Editing a minibinder against holo-[acyl-carrier-protein] synthase

The starting design was a helical minibinder of 73 residues that laid its second and third helices across the strands of holo-[acyl-carrier-protein] synthase from Mycoplasmatota. Every structure and outcome here came from computation, with no assay behind it.

Target sequence: MDSIGVDIVEFSRIKEMMNDKFIKRILSVKELELFNSFKSEKRKVEYLAGRFAAKEAYTKVYKKFNEKLNFTDVEVLKDEFGAPYIISKYHPEDEILVSISHSENYAVAMCIKK

Starting binder sequence: MSEVQREIAQIVAKIEELLVKLKKIPGGENFVEVLEEVKRRSAGMPDEDLKGILKALKDFYKMALAYLEAQAQ

The two are predicted to dock like this:
């Protein structure tokens, strides 16, 4: 897909992969600061799963360019209203909309290039 | 049908109405593929997980509508 991407991530998969090395491969410094501020493991897993799904969905927007992306270079932040947005080192001219949702066991993320 | 399943059916119907128009513009076929992937990946999920799918589909509808409106300019 070259204008929209979706990814769905199980929390159990994130729990299995969670260690300091994995977390630092996914989260930027800013994202890691917020991650570390969460007190509950449940919130940490939800946050990491949502960011992982969003960055996977982001890469699917550019799949035809066959690029390898460092996920720490694709930041998923929240604005003053709590809505997620992306700041990316890659394709800085593009405006990307992002949606993240989660349930008991899954995170779902979507990205669209405007 | 459960309440969440009913709400999903309603939002999917609204998305499918948009897809009739989206299929006619460049890149619009990608929205069809995303909807089909969400349907496939959510098949068999219990209601507690479908609540996240419902939210994602509502967001998808808003994004698809915004994309369609931008192309109409």
């Amino acid at each position: 897909m070259d204008s929209i991407g979706v990814d769905i991530v199980e929390f159990s998969r994130i729990k299995e992969m969670m260690n300091d090395k994995f977390i630092k491969r996914i989260l930027s410094v800013k994202e890691l600061e917020l991650f570390n501020s969460f007190k509950s493991e449940k919130r940490k897993v939800e946050y990491l799963a949502g960011r992982f799904a969003a960055k996977e969905a982001y890469t699917k927007v550019y799949k035809k360019f066959n690029e390898k992306l460092n996920f720490t270079d694709v930041e998923v932040l929240k604005d003053e209203f709590g809505a997620p947005y992306i700041i990316s080192k890659y394709h800085p001219e593009d405006e990307i909309l992002v949606s993240i949702s989660h349930s008991e066991n899954y995170a779902v993320a979507m990205c669209i290039k405007k | 049908m459960s309440e969440v399943q009913r709400e999903i059916a309603q939002i999917v119907a609204k998305i499918e109405e948009l897809l009739v128009k989206l299929k006619k513009i460049p890149g619009g076929e990608n929205f069809v593929e995303v909807l089909e992937e969400v349907k496939r990946r959510s098949a068999g999920m219990p209601d507690e997980d479908l609540k996240g799918i419902l939210k994602a589909l509502k967001d998808f509808y808003k994004m698809a509508l915004a994309y369609l409106e931008a192309q109409a300019q």

The binder's Phe31, Val34, Phe60 and Met63 covered a hydrophobic patch that included target Ile4, Val6, Met110 and Ile112. Further along, binder Arg41 hydrogen bonded to the backbone of target Ile8, and binder Asp49 to target Ser103 and Asn105 in a loop. Each new design was made from, and compared with, the best so far, called the parent.

The first design carried G52V+A56H in helix 3, where the Gly52 backbone had hydrogen bonded to target Ser101 and Ala56 had touched target Val108. Given these edits, the model expected diminished binding. Val52 lay against target Ser101, His102, Ser103 and Val108, while His56 bonded to that serine and reached target Ala109 and Met110. Contacts elsewhere were lost, suggesting that the combined bulk disturbed the fit.

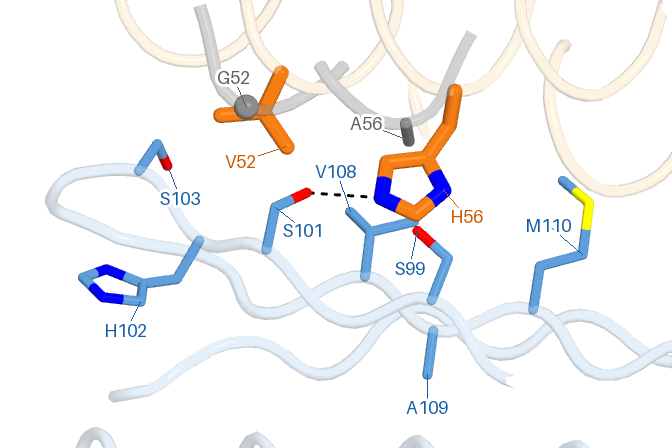
G52V+A56H is shown near target Ser101, Val108 and Met110, with old side chains gray, new ones orange and target residues blue. The close-ups each come from a single predicted structure, whose polar contacts are dashed; a bond that most other predictions lack is treated as absent in the text.

In F31Y+D59M, Phe31 had rested on target Ile4 and Ile112, and Asp59 had hydrogen bonded to target Ser99. The predicted effect was weaker binding. Tyr31 kept only the Ile4 contact, and Met59 merely grazed the serine. Losing the hydrogen bond may have contributed, though the edits were not separated.

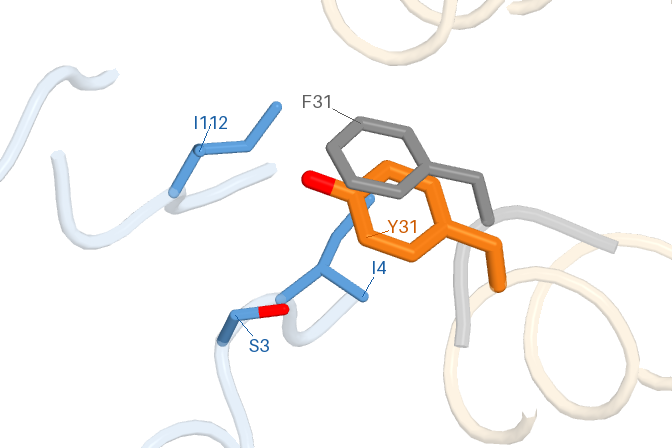
F31Y is shown beside target Ser3, Ile4 and Ile112.

F31Y+A56H changed the ring on target Ile4 and Ile112 and the methyl group on target Val108. This variant's binding was computed to be far weaker than the parent's. No reliable arrangement of the complex emerged. His56 had now appeared in two setbacks, hinting at little room above the strand.

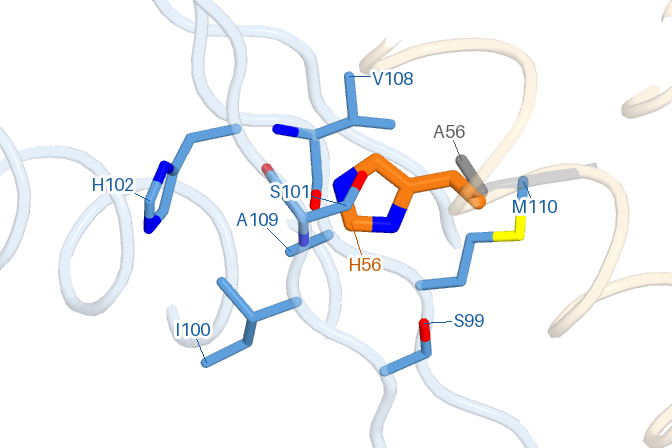
A56H is laid onto the parent's pose near target Ser101, Val108 and Met110.

R41L+G52Q replaced the arginine bonded to the backbone of target Ile8 and the glycine beside target Ser101. I'd call the pair a heavy loser for predicted binding. The model could not place the binder with confidence. Leucine cannot donate arginine's side-chain hydrogen bond, and polar glutamine may have been hard to bury.

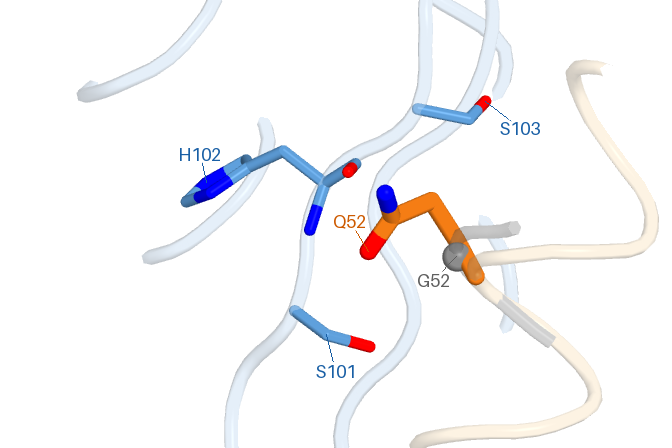
G52Q is shown beside target Ser101, His102 and Ser103.

In E48A+D59Q, Glu48 had leaned on target Glu104, and Asp59 had bonded to target Ser99. The variant showed poorer predicted binding. Ala48 scarcely reached the target loop, while Gln59 touched target Ser99 and Met110 without a hydrogen bond. Both replacements of Asp59 gave up that bond, so it plausibly mattered in this parent.

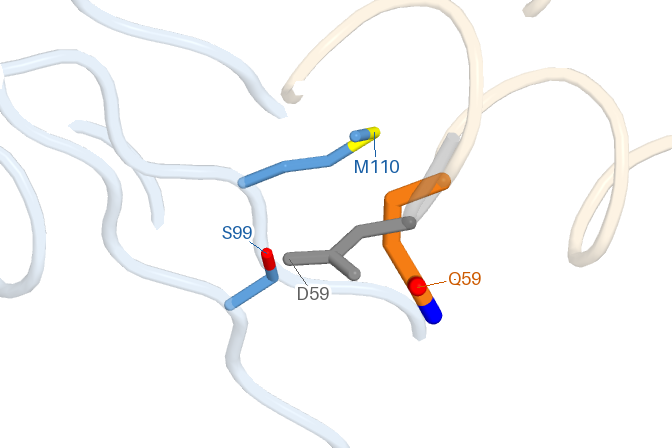
D59Q is shown with target Ser99 and Met110.

F31M+D49E altered the ring on target Ile4 and Ile112 and the aspartate bonded to target Ser103 and Asn105. Given this pair, the model expected greatly diminished binding. It offered no trustworthy structure, so contacts could not explain the drop or assign it to either edit.

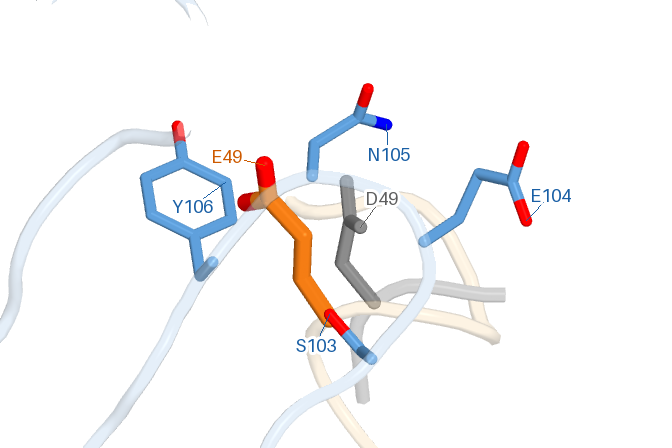
D49E is laid onto the parent's pose beside target Ser103, Asn105 and Tyr106.

In V38F+D49M, Val38 had only brushed target Val6 and Met110, while Asp49 had held the target loop. The computed effect was much weaker binding. The binder's placement became uncertain. Methionine cannot reproduce aspartate's hydrogen bonds, and phenylalanine may have been too large for its site.

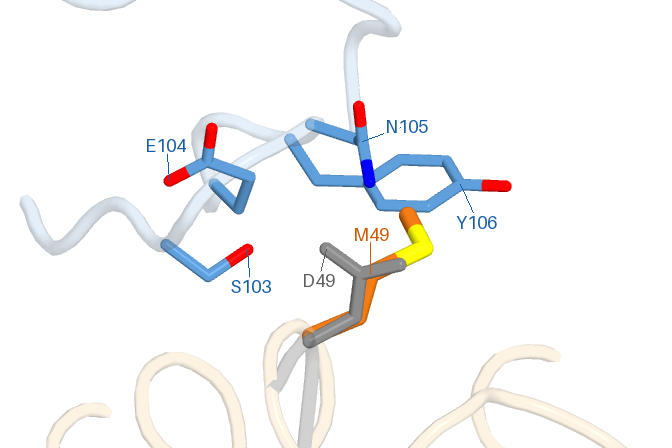
D49M is overlaid on the parent's pose near target Ser103, Asn105 and Tyr106.

D49H+G52D changed the binder's hydrogen-bonding partners for target Ser101, Ser103 and Asn105. This design's modelled binding fell far below the parent's. Again no dependable pose was found. Burying a carboxylate at position 52 could have been costly, as could fitting a ring against the loop.

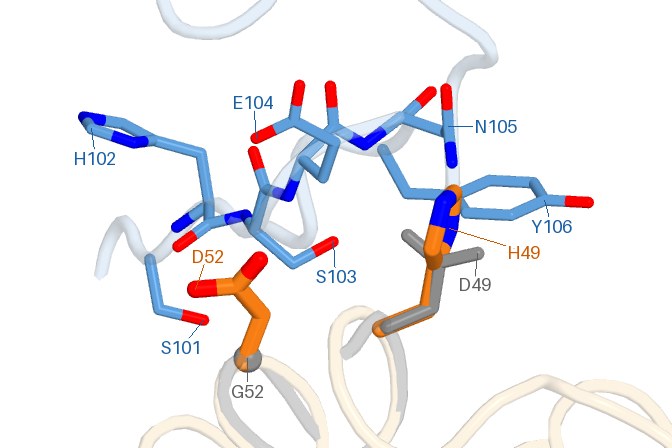
D49H+G52D is laid onto the parent's pose along target Ser101 through Tyr106.

In E48Y+D49E, Glu48 had touched target Glu104, and Asp49 had bonded to the residues flanking it. I'd call these edits about neutral for predicted binding, and the parent stayed. Tyr48 found no lasting partner, but Glu49 hydrogen bonded to target Asn105 and, through its own backbone, to target Tyr106. Keeping a carboxylate probably preserved the hold on the loop, which cast some suspicion on F31M in the earlier pairing.

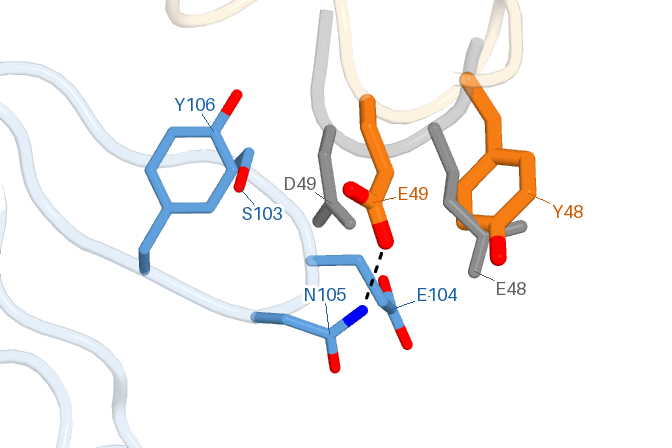
E48Y+D49E is shown beside target Ser103, Glu104, Asn105 and Tyr106.

Q10E+E48K changed Gln10 in helix 1, which had no regular target contact, and Glu48, which had lain against target Glu104. The variant showed better predicted binding and became the parent. Glu10 stayed off the interface, Lys48 still touched target Glu104, and binder Asp49 added packing against target Ser103. Replacing like charges with opposite ones was the likeliest reason, although Q10E may have contributed.

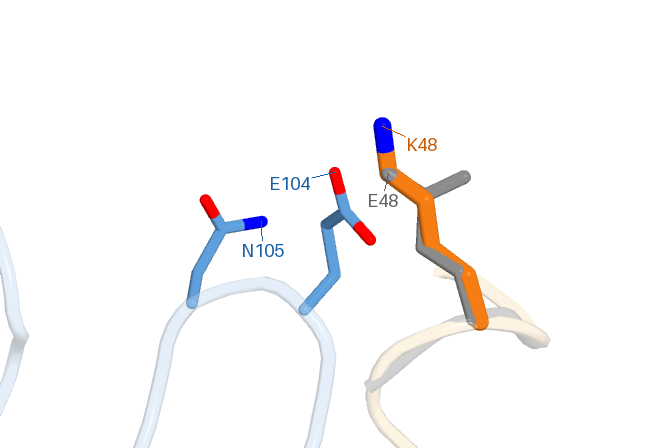
E48K is shown with target Glu104 and Asn105.

In F31H+V32A, Phe31 had covered target Ile4 and Ile112, whereas Val32 had no persistent target partner. Given these edits, the model expected sharply diminished binding. Neither new residue held onto the target, and the binder shifted. Its Asn30 lost hydrogen bonds to target Met1 and Ser3, though its Lys48 gained a salt bridge to target Glu104. Histidine was perhaps too polar for the isoleucines.

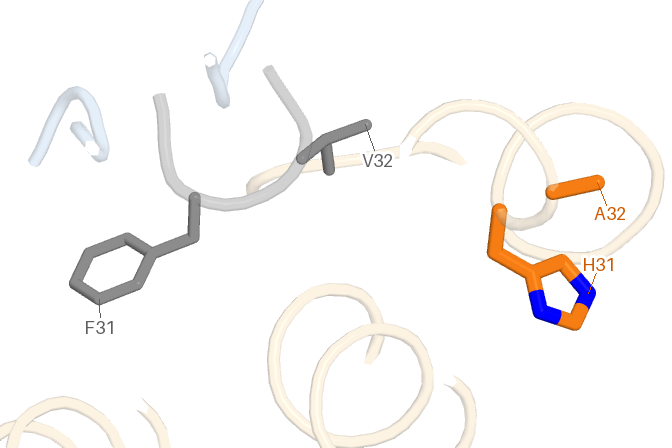
F31H+V32A is shown with the old binder laid onto the new pose and no target residue near enough to draw.

N30S+M63Y replaced Asn30, bonded to target Ser3 and the backbone of target Met1, and Met63, which lay on target Leu97, Met110 and Ile112. The predicted effect was stronger binding, and both edits were carried forward. Ser30 touched target Asp2 and bonded to the backbone of target Ser3, while Tyr63 covered target Leu97 and Ile112. Binder Val34 also reached target Gly5, so the shorter serine may have let helix 2 settle closer.

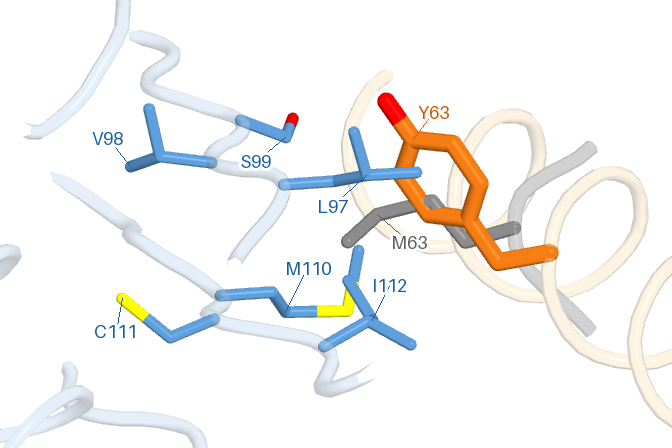
M63Y is shown near target Leu97, Met110 and Ile112.

In V34L+R41K, Val34 had sat on target Ile4, Gly5 and Val6, and Arg41 had bonded to the backbone of target Ile8. This variant's binding was predicted to be far weaker than the parent's. Its pose was unresolved. Leucine might have crowded the strand, or lysine might have lacked arginine's reach.

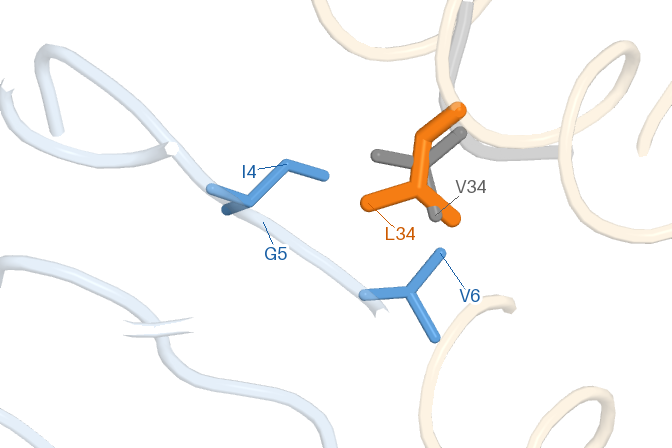
V34L is shown with target Ile4, Gly5 and Val6.

F31Q+V34Y changed two helix 2 residues that both touched target Ile4. I'd call this pair a major loser for computed binding. The model settled on no credible complex. An amide facing a hydrophobic patch and a large ring in valine's place were both plausible causes.

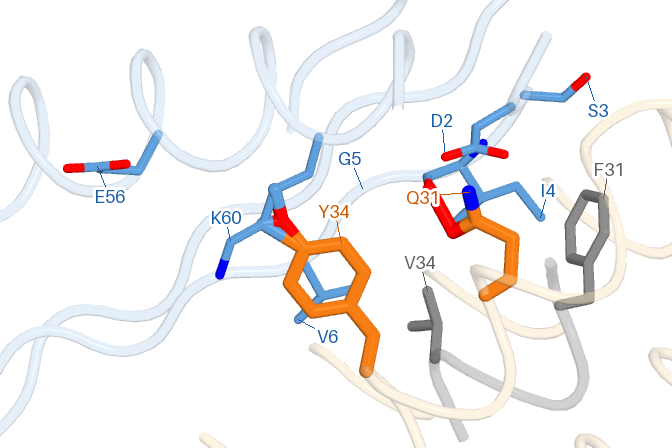
F31Q+V34Y is shown near target Asp2, Ile4, Val6 and Lys60.

In F31Y+F60V, Phe31 had touched target Ile4, and Phe60 had touched target Ile4 and Met110. The variant showed better modelled binding and became the parent. Tyr31 stayed on the isoleucine and hydrogen bonded to target Asp2, while Val60 kept only the methionine contact. F31Y had appeared in two rejected designs, so its value seemed to depend on context. Perhaps the smaller Val60, or the inherited Ser30 and Tyr63, helped accommodate it.

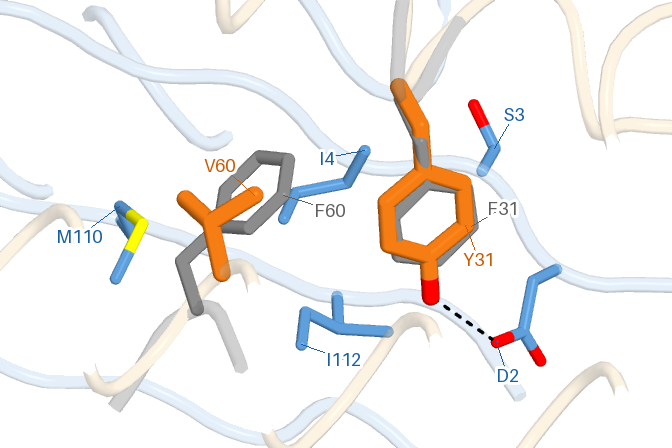
F31Y+F60V is shown with target Asp2, Ile4 and Met110.

S30V+Y31M replaced Ser30, now bonded to the backbone of target Ile4, and Tyr31, bonded to target Asp2. Given these edits, the model expected severely diminished binding. No pose was firm enough to inspect, but removing both hydroxyl groups probably loosened this end of helix 2.

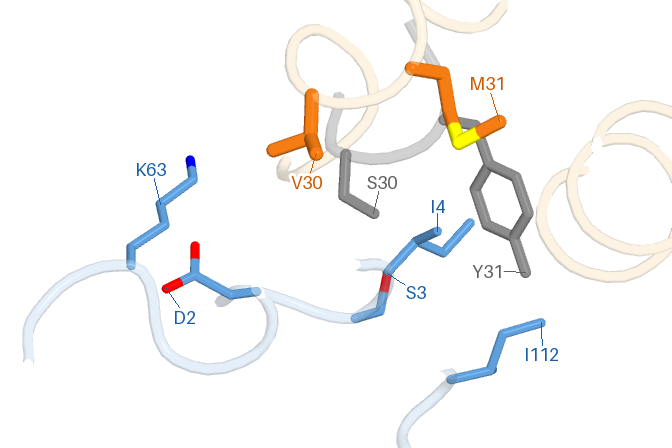
S30V+Y31M is shown near target Asp2, Ser3 and Ile4.

In V34A+G52V, Val34 had covered target Ile4, Gly5 and Val6, while Gly52 by now only skimmed target Ser101, Ser103 and Val108. The predicted effect was stronger binding, and this design became the parent. Ala34 retained target Val6, and Val52 fitted against target Ser101, His102, Ser103 and Val108. Binder Glu37 gained a salt bridge to target Lys60, though it also neared target Asp7. Binder Lys55 bonded to target Ser101, while binder Asp59 lost its bond to target Ser99. Trimming one helix while filling space beneath the other may have improved the seating, making His56 the likelier problem in the first design.

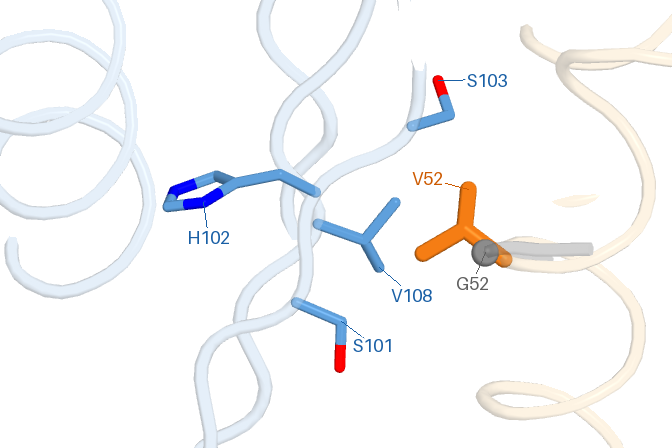
G52V is shown with target Ser101, His102, Ser103 and Val108.

G27K+Y63F changed a loop glycine that grazed the target's first three residues and the tyrosine on target Met110 and Ile112. This design's computed binding was weaker than the parent's. Lys27 hardly met target Met1, and Phe63 kept the ring's contacts. However, binder Pro26 left target Met1, and binder Lys55 and Tyr67 lost hydrogen bonds to the target. Either edit could have caused these indirect changes.

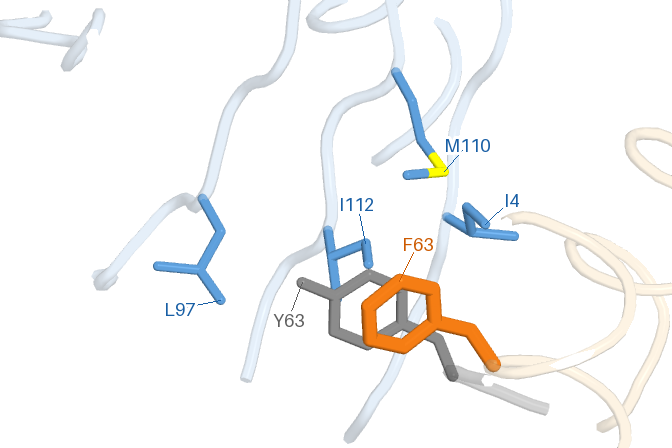
Y63F is shown near target Ile4, Leu97, Met110 and Ile112.

In E37I+V52L, Glu37 had lain near target Lys60 and Asp7, and Val52 against target Ser101 through Ser103 and Val108. I'd call the pair roughly neutral for predicted binding, and it was not kept. Ile37 touched target Lys60, giving up both an attraction and a repulsion. Leu52 additionally reached target Tyr106, and binder Arg41 paired with target Asp7, but binder Lys48, Asp49 and Lys55 lost contacts. Gains and losses apparently cancelled.

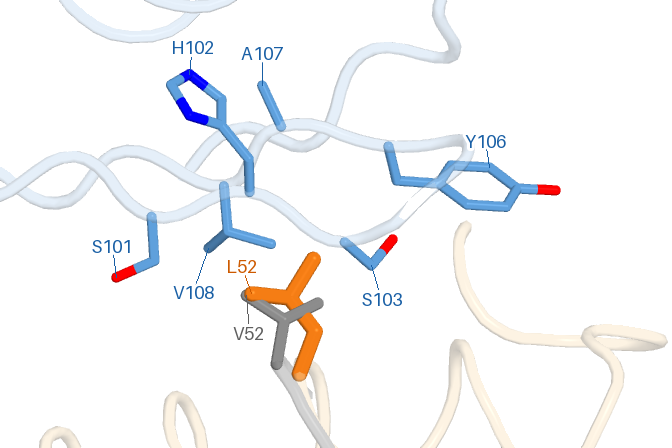
V52L is shown near target Ser101, His102, Tyr106 and Val108.

The best design overall therefore carried Q10E+N30S+F31Y+V34A+E48K+G52V+F60V+M63Y. It was predicted to bind far better than the start, with a confidently modelled interface.

Final binder sequence: MSEVQREIAEIVAKIEELLVKLKKIPGGESYVEALEEVKRRSAGMPDKDLKVILKALKDVYKYALAYLEAQAQ

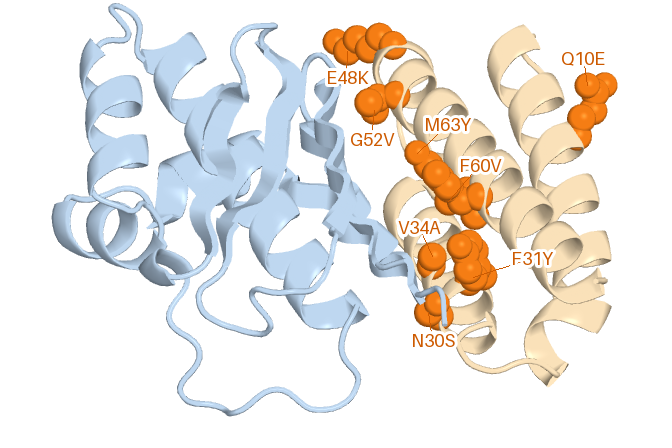
The final complex is shown with the target pale blue, the binder pale orange and side chains that differ from the start as orange spheres.

Along binder helix 2, the predictions favored Ser30 bonding to the target backbone, tyrosine or phenylalanine at 31 over target Ile4, a small residue at 34 over target Val6, and Arg41 reaching the backbone of target Ile8. Along helix 3, they favored a positive charge at 48 opposite target Glu104, a carboxylate at 49 for the loop around target Asn105, and valine or leucine at 52 beside target Ser101 and Val108. Position 56 stayed small, valine at 60 accompanied Tyr31, and tyrosine at 63 covered target Met110 and Ile112.

The predictions disfavored designs with histidine, glutamine or methionine at binder position 31, more bulk at 34, 38 or 56, glutamine or aspartate at 52, or loss of Arg41 or the acid at 49. Because every edit came with a partner, these preferences remained inferences, best supported in the combinations that were carried forward.